Student: The site poses a mixed problem: helices offer a greasy strip that wants burying, but charged and polar side chains border it and want partners of their own. The target is bacteriohemerythrin from Maridesulfovibrio, and the binder is a nanobody, numbered here straight along its chain.
Target sequence: MYRIKWNDKYSTGNVEIDKQHMQLFEIFNEYLAEKKKRSSLKYLILSIDLLGYCQEHFKTEEQLMLSANYPFFEEHKSEHANIYAAVENLVNKVYNGDSIDDVAADEFLFSWVEQHIVKKDCDVIEWINNGRI
Starting binder: QVKLQESGGGLVQPGGSLRLSCASSVPLNEFTVAGWYRQAPGKQRELVAGIAGNGETDYADSVKGRFTISRDDAKNTVFLQMNSLTTEDTAVYYCNAFTFSSSGNSMYWGQGTQVTVSS

Modelled complex:
Amino acid sequence: MYRIKWNDKYSTGNVEIDKQHMQLFEIFNEYLAEKKKRSSLKYLILSIDLLGYCQEHFKTEEQLMLSANYPFFEEHKSEHANIYAAVENLVNKVYNGDSIDDVAADEFLFSWVEQHIVKKDCDVIEWINNGRI
Amino acid sequence: QVKLQESGGGLVQPGGSLRLSCASSVPLNEFTVAGWYRQAPGKQRELVAGIAGNGETDYADSVKGRFTISRDDAKNTVFLQMNSLTTEDTAVYYCNAFTFSSSGNSMYWGQGTQVTVSS
């Protein structure tokens, strides 16, 4: 079963962003653990938590990028919107009971989230710290 | 438009009880799920209990058997009965609700109520 373990490679160097990424990993891992049971309100609530936490986290990052005049803000925000929509579709499937199988789809979505953290979020903090264009 | 208002927090001794209330400005049947979260100082916010429109409930393992979530649709209020409290239950407790709709999903938070368990 896919599981994200926090380690130093995920650290952006920003305390608040790193805290939020750690919480996102915890929610994701709890969702996967409950998905195997498939019949509980907890499974639905965890999918909703993932959606809500993504929204809060993306808002934090977008505010940071705006305050710093990050030059690739629009591209980064567009990726946030795409990830949010994919998680929203996940919640819809969980609520409707439509998807039983999609371990591969879940792993793809969470791999996408992981890659976003490692690459895009670290790029933002690096640019801010170094004044890059 | 949707407002959630918590009440019932306070100071209580270990082993004591509190009942939290969350008053909604709209009928509870508009929510897919409502529930309680808590956040202790320096810790991440965590789910405590949830209740669905059909009355199904769920609890964090740390509170199972001690806490009971319920709802009163006539009063538009969700309750959390907290028994056998310990210092580990000290936190700000937030009421939360989620509405699923075809035009988008909405999540609502109250402002929180402090619960302090101290001898």

Tutor: On the target, L41, L44, I45, I48 and L51 make up much of the greasy strip, while Q23, K42, D49, E88, N92 and Y95 supply polar groups around it. One caution covers everything we discuss: the structures and the effects on binding are all computed, sensible guesses by a model that no experiment has checked.

Student: The starting design is our first baseline. Round one makes the replacement N105W in CDR3. How does it do?

Tutor: It is predicted to be harmless, about level with the baseline, which stays. The binder's N105 hydrogen-bonds to the target's E88 and packs against it. W105 leaves E88, packs on the target's I48, L51, V91 and Y95, and hydrogen-bonds to N92. Elsewhere, the binder's Q44 loses its hydrogen bond to the target's Q23. Perhaps the ring's greasy contacts roughly pay for the polar ones given up.

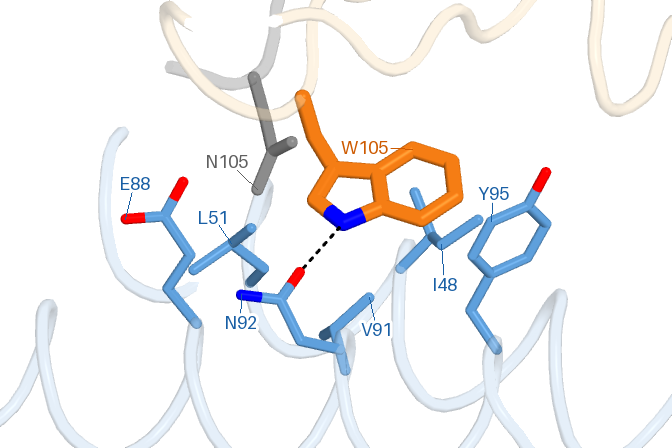
N105W in close-up, with the old side chain gray, the new one orange, and the target's I48, L51, E88, V91, N92 and Y95 blue. Each close-up shows one of several predicted models, with close polar atoms joined by dashes; the description keeps to bonds found in a majority of the models.

Student: Round two brings four replacements to the same baseline: I51T and A52L in CDR2, F98V and F100W in CDR3. What happens?

Tutor: Together they are computed to be highly unfavorable, so the baseline stands. In it, the binder's I51 and A52 only graze the target's L41, F98 packs on I48 and L51, and F100 packs on N92 and Y95. The model cannot place the variant with confidence, so no new contacts can be read. Nor can we say which of the four does the damage.

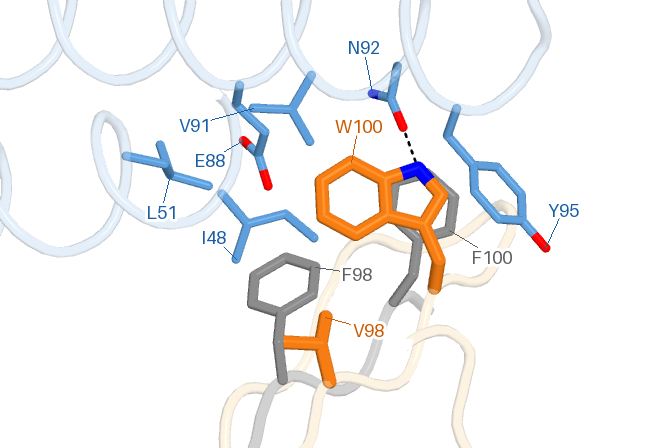
F98V and F100W in close-up, with the target's I48, L51, E88, V91, N92 and Y95.

Student: Round three is a single replacement in CDR2, E56A, again on the starting design. Does trimming that side chain matter?

Tutor: Very much: it is predicted to weaken binding severely, and the baseline is kept. The binder's E56 packs against the target's L41, and once it becomes alanine the model no longer settles on a trustworthy placement. Because this replacement is made alone, the loss belongs to it. One contact with L41 hardly explains so large a drop, though, and the cause stays open.

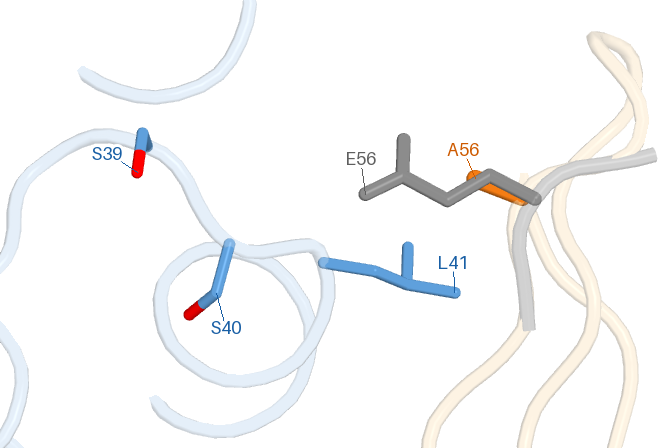
E56A laid onto the earlier design's pose, with the target's S39, S40 and L41.

Student: Round four replaces a CDR3 aromatic with its hydroxyl-bearing cousin, F100Y. Better or worse than the baseline?

Tutor: Neither; in silico it performs about the same, and the baseline remains. Y100 still packs on the target's N92 and Y95, as F100 does, and adds a hydrogen bond to N96. Around it, the binder's N105 gains a hydrogen bond to N92, Q44 trades its bond with the target's Q23 for one with Y53, and F98 lets go of L51. Keeping the aromatic ring probably keeps most of what this position provides.

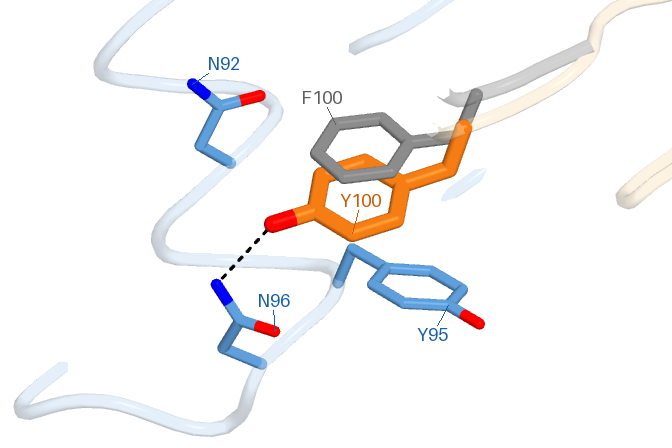
F100Y in close-up, with the target's N92, Y95 and N96.

Student: Round five is G104S, also in CDR3. What does a small polar side chain do there?

Tutor: Very little: it is predicted to be harmless, without a gain, so the baseline does not move. Neither G104 nor S104 holds a steady contact with the target. The one listed difference is that the binder's F100 now also packs on the target's V91. A position that doesn't touch the target plausibly has little direct say.

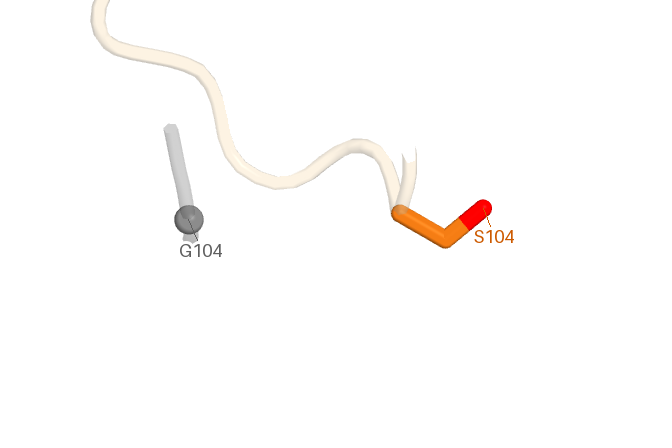
G104S in close-up, the old binder laid onto the new pose, with no target residue close enough to be drawn.

Student: Round six goes to the other CDR3 phenylalanine with F98H. How does histidine fare?

Tutor: It underperforms the baseline in silico and is not kept. F98 packs on the target's I48 and L51; H98 keeps I48, loses L51 and hydrogen-bonds to D49. The whole pose shifts as well. The binder's Y37 loses its hydrogen bond and packing with D49, and Q44 loses Q23, while T32 picks up I48 and F100 picks up L51 and E88. A likely reason is that histidine, smaller and more polar than phenylalanine, suits this greasy spot less well.

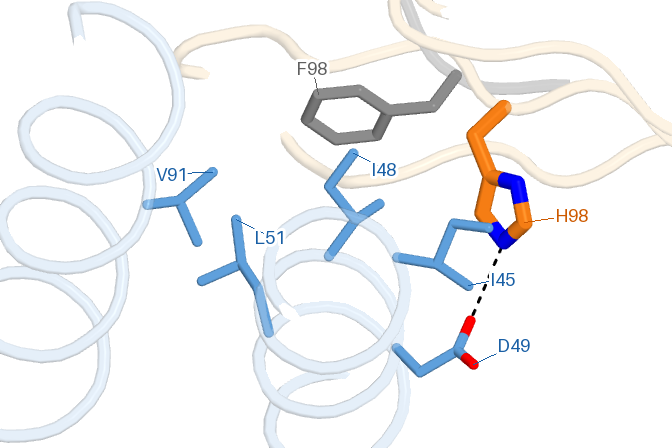
F98H in close-up, with the target's I45, I48, D49, L51 and V91.

Student: Round seven puts a large ring in CDR2, D58W, still on the starting design. What is the verdict?

Tutor: It is computed to be unfavorable, and the baseline holds. D58 packs on the target's L41 and K42 and forms a salt bridge with K42. W58 gives up the salt bridge but keeps both neighbors and adds I45. The binder's V33 also gains I48, and N105 gains a hydrogen bond to N92. With so many contacts gained, the list doesn't clearly explain the drop; the sheer bulk of tryptophan may be part of it.

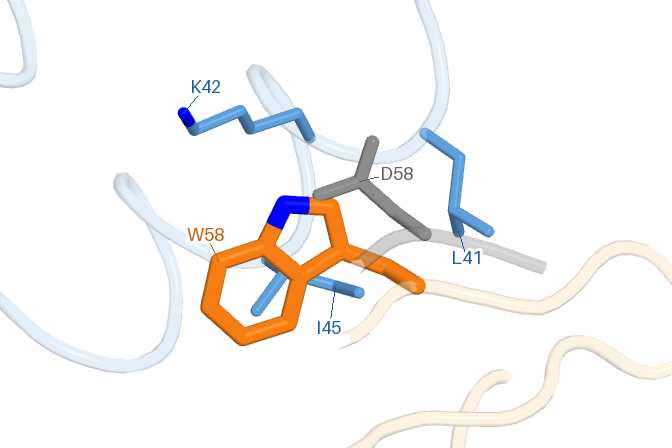
D58W in close-up, with the target's L41, K42 and I45.

Student: Round eight gives a CDR2 glycine a side chain, G50F. Does the baseline change?

Tutor: Yes. G50F is predicted to strengthen binding and is carried forward. G50 merely brushes the target's L41 and I45, whereas F50 packs properly on I45, and the binder's L47 gains contact with L46. Phenylalanine probably helps here by covering more of the greasy surface.

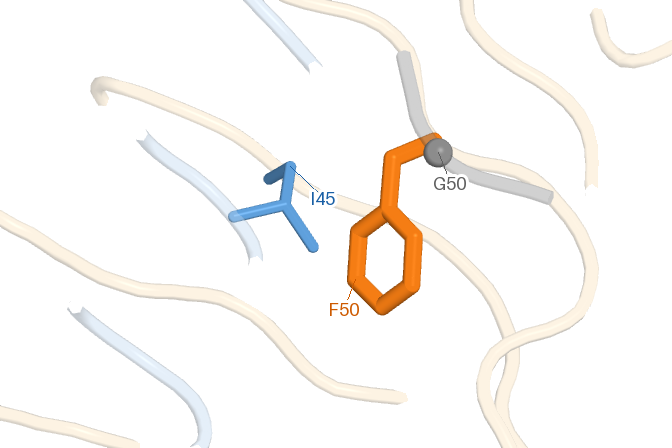
G50F in close-up, with the target's I45.

Student: Round nine, with F50 in place, trims a CDR1 side chain: T32A. Does it cost anything?

Tutor: On the contrary, it is predicted to be helpful, so the baseline now carries G50F and T32A. Both T32 and A32 pack on the target's Y95, so the contacts hardly explain the gain. One possibility is that a plain, nonpolar alanine sits more easily beside that aromatic ring than threonine with its hydroxyl.

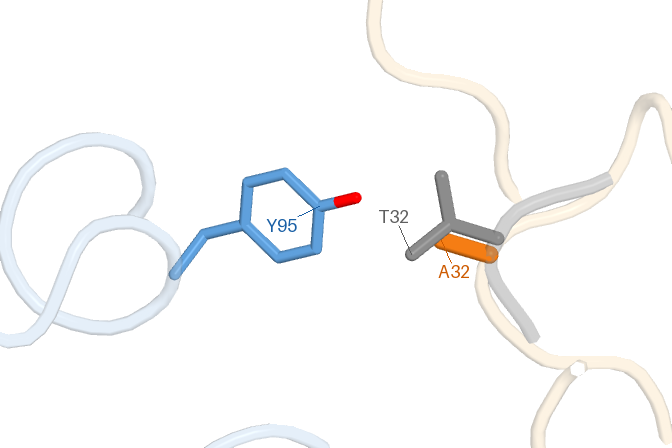
T32A in close-up, with the target's Y95.

Student: Round ten reverses an earlier step: F50G, with A32 kept. Does the phenylalanine still matter?

Tutor: It does, since removing it is predicted to weaken binding; F50 stays in the baseline. G50 goes back to brushing the target's L41 and I45 where F50 packs on I45, and the binder's L47 loses its contact with D49. Lost greasy contact is the natural suspect, in keeping with round eight.

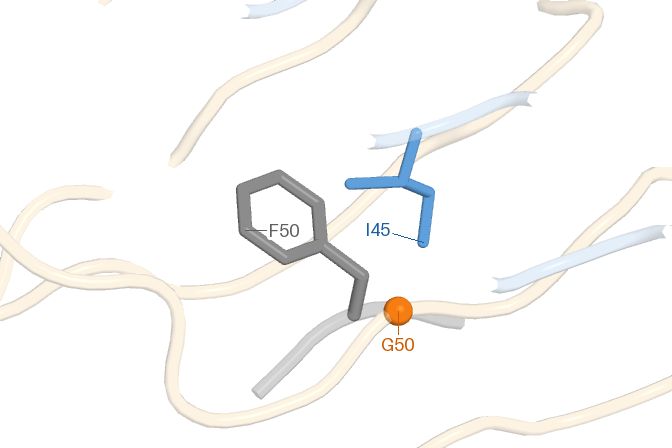
F50G in close-up, with the target's I45.

Student: Round eleven makes that same F50G replacement along with three others: F31N and V33I in CDR1, and D58A in CDR2. How does the set compare with the baseline?

Tutor: It outperforms the baseline in silico, and all four are carried forward. N31 hydrogen-bonds to the target's Y95, where F31 has no steady contact. I33 packs on L41, L44, I45 and I48, while V33 only grazes L41, L44 and I48. A58 loses the salt bridge with K42 but still packs on L41 and K42. G50 again just brushes L41 and I45, the binder's L47 loses D49, and F100 gains I48. Since F50G alone is unfavorable on this baseline, the other three together seem to more than repay it, but nothing tells us how they share the credit.

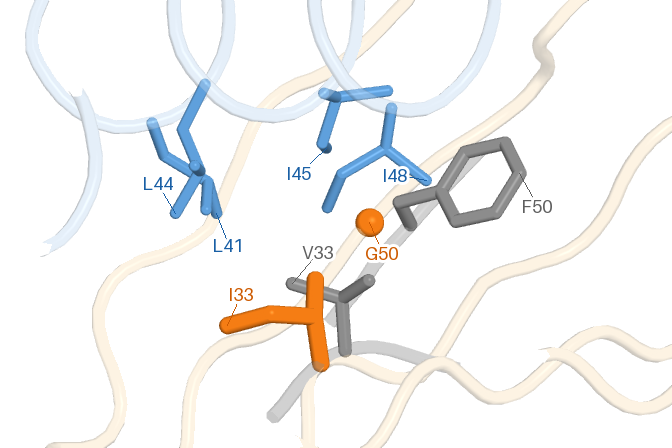
V33I and F50G in close-up, with the target's L41, L44, I45 and I48.

Student: So the baseline now has N31, A32, I33, G50 and A58. Round twelve adds I51M and A58D in CDR2, plus N105D and M107W in CDR3. What does the model say?

Tutor: The combination is predicted to be very harmful, and the baseline is unchanged. M51 grazes the target's L41 just as I51 does, and D58 packs on L41 and K42 as A58 does. W107 keeps I48 and G52 and adds L51. D105 keeps the hydrogen bond to N92 but brings a negative charge close to E88, also negative, and the binder's Y59 loses its backbone hydrogen bond to K42. Repulsion at E88 is a reasonable suspect, though the four are never separated.

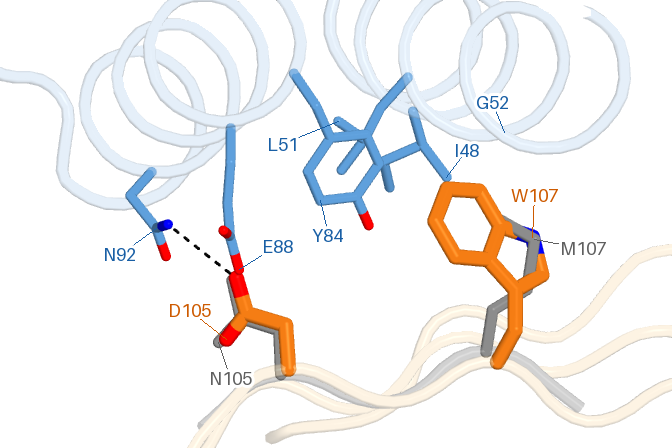
N105D and M107W in close-up, with the target's I48, L51, G52, Y84, E88 and N92.

Student: Round thirteen returns to a CDR3 position with F100S. Can a small polar residue serve there?

Tutor: Not well: it is predicted to weaken binding, and F100 stays. F100 packs on the target's I48, V91 and Y95, but S100 reaches only Y95. The binder's I33 loses I48 and F98 loses L51, while N31 now bonds to Y95 through its backbone instead of its side chain. Serine is probably too small and polar to fill the space a phenylalanine leaves.

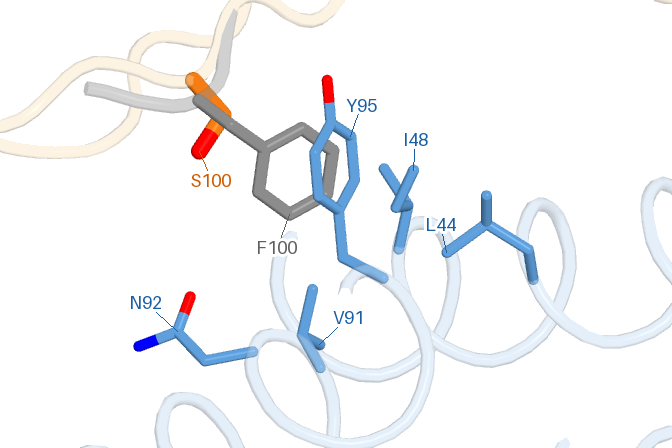
F100S in close-up, with the target's L44, I48, V91, N92 and Y95.

Student: Round fourteen combines A52I, E56V and Y59D in CDR2 with F100I in CDR3. Where does that land?

Tutor: Below the baseline, which is kept; the set is computed to be unfavorable. I52 packs on the target's L41 as A52 does, and D59 keeps the backbone hydrogen bond to K42. V56 still packs on L41 but loses E56's hydrogen bonds to S40 and to the backbone of L41. I100 holds Y95 and gives up I48 and V91, and the binder's I33 loses L41. Lost polar and greasy contacts may both contribute, but the blame can't be divided.

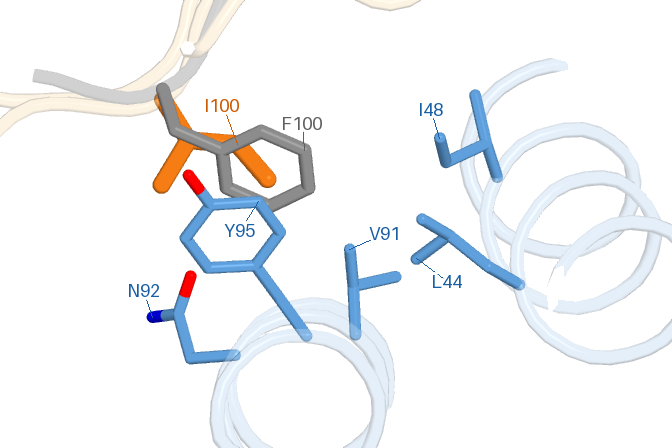
F100I in close-up, with the target's L44, I48, V91, N92 and Y95.

Student: Round fifteen tests one CDR2 position by itself, A52V. Is a little more grease welcome?

Tutor: Apparently not, as it underperforms in silico and A52 remains. V52 packs on the target's L41 just as A52 does. Its neighbors suffer, however: the binder's I33 loses L41 and I48, and E56 loses its hydrogen bond to the backbone of L41. The larger side chain may be crowding them.

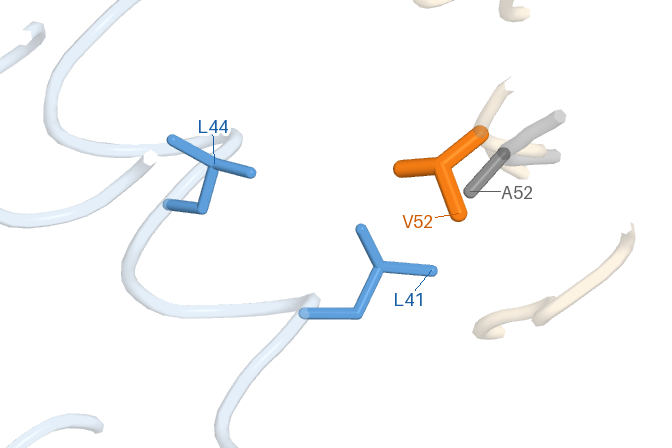
A52V in close-up, with the target's L41 and L44.

Student: Round sixteen is F98Y in CDR3. Does a hydroxyl help or hurt there?

Tutor: Neither, to any clear degree: it is predicted to bind about as well as the baseline, which stays. Y98 packs on the target's I48, L51 and V91, exactly as F98 does. The ring is kept, and the added hydroxyl finds no listed partner.

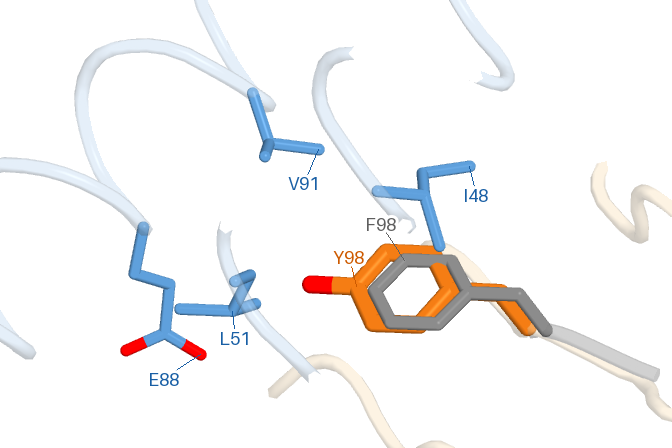
F98Y in close-up, with the target's I48, L51, E88 and V91.

Student: Which design comes out best overall, then?

Tutor: The one from round eleven, predicted to be far better than the start. It differs by F31N, T32A, V33I and D58A, with glycine back at 50.
Final binder: QVKLQESGGGLVQPGGSLRLSCASSVPLNENAIAGWYRQAPGKQRELVAGIAGNGETAYADSVKGRFTISRDDAKNTVFLQMNSLTTEDTAVYYCNAFTFSSSGNSMYWGQGTQVTVSS

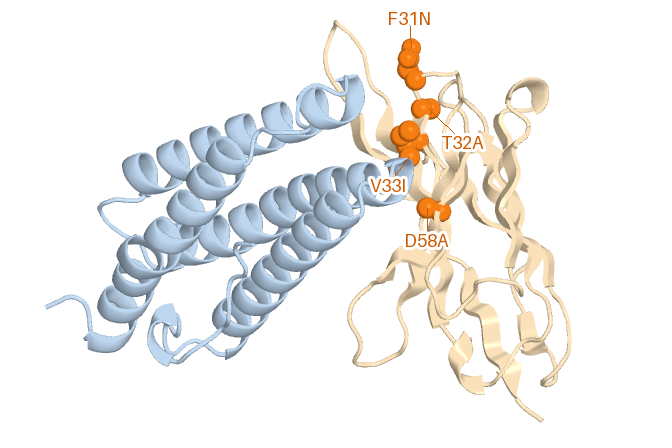
The whole final complex, target pale blue and binder pale orange, with the side chains that differ from the start as orange spheres.

Student: What does this target want from a binder?

Tutor: The predictions favor aromatic rings at binder positions 98 and 100, over the target's I48, L51, V91 and Y95. Tyrosine is tolerated at both, while histidine at 98 and serine at 100 are unfavorable. They also favor E56, which in the final model reaches S40 and L41, and a small residue at 52, where even valine costs something. Alanine suits position 32, beside Y95.

Other lessons are looser. I33 covers much of the greasy strip and N31 bonds to Y95, but both arrive in a group. At 58, tryptophan is unfavorable and alanine is acceptable within that group, so the salt bridge to K42 looks dispensable. Phenylalanine at 50 helps early on, yet the best design does without it. Position 105 accepts asparagine or tryptophan; a negative charge there, near E88, is best avoided, though that warning comes from a mixed set. In short, the predictions favor greasy bulk over the strip, small residues where space looks tight, and polar groups where the target offers them a partner.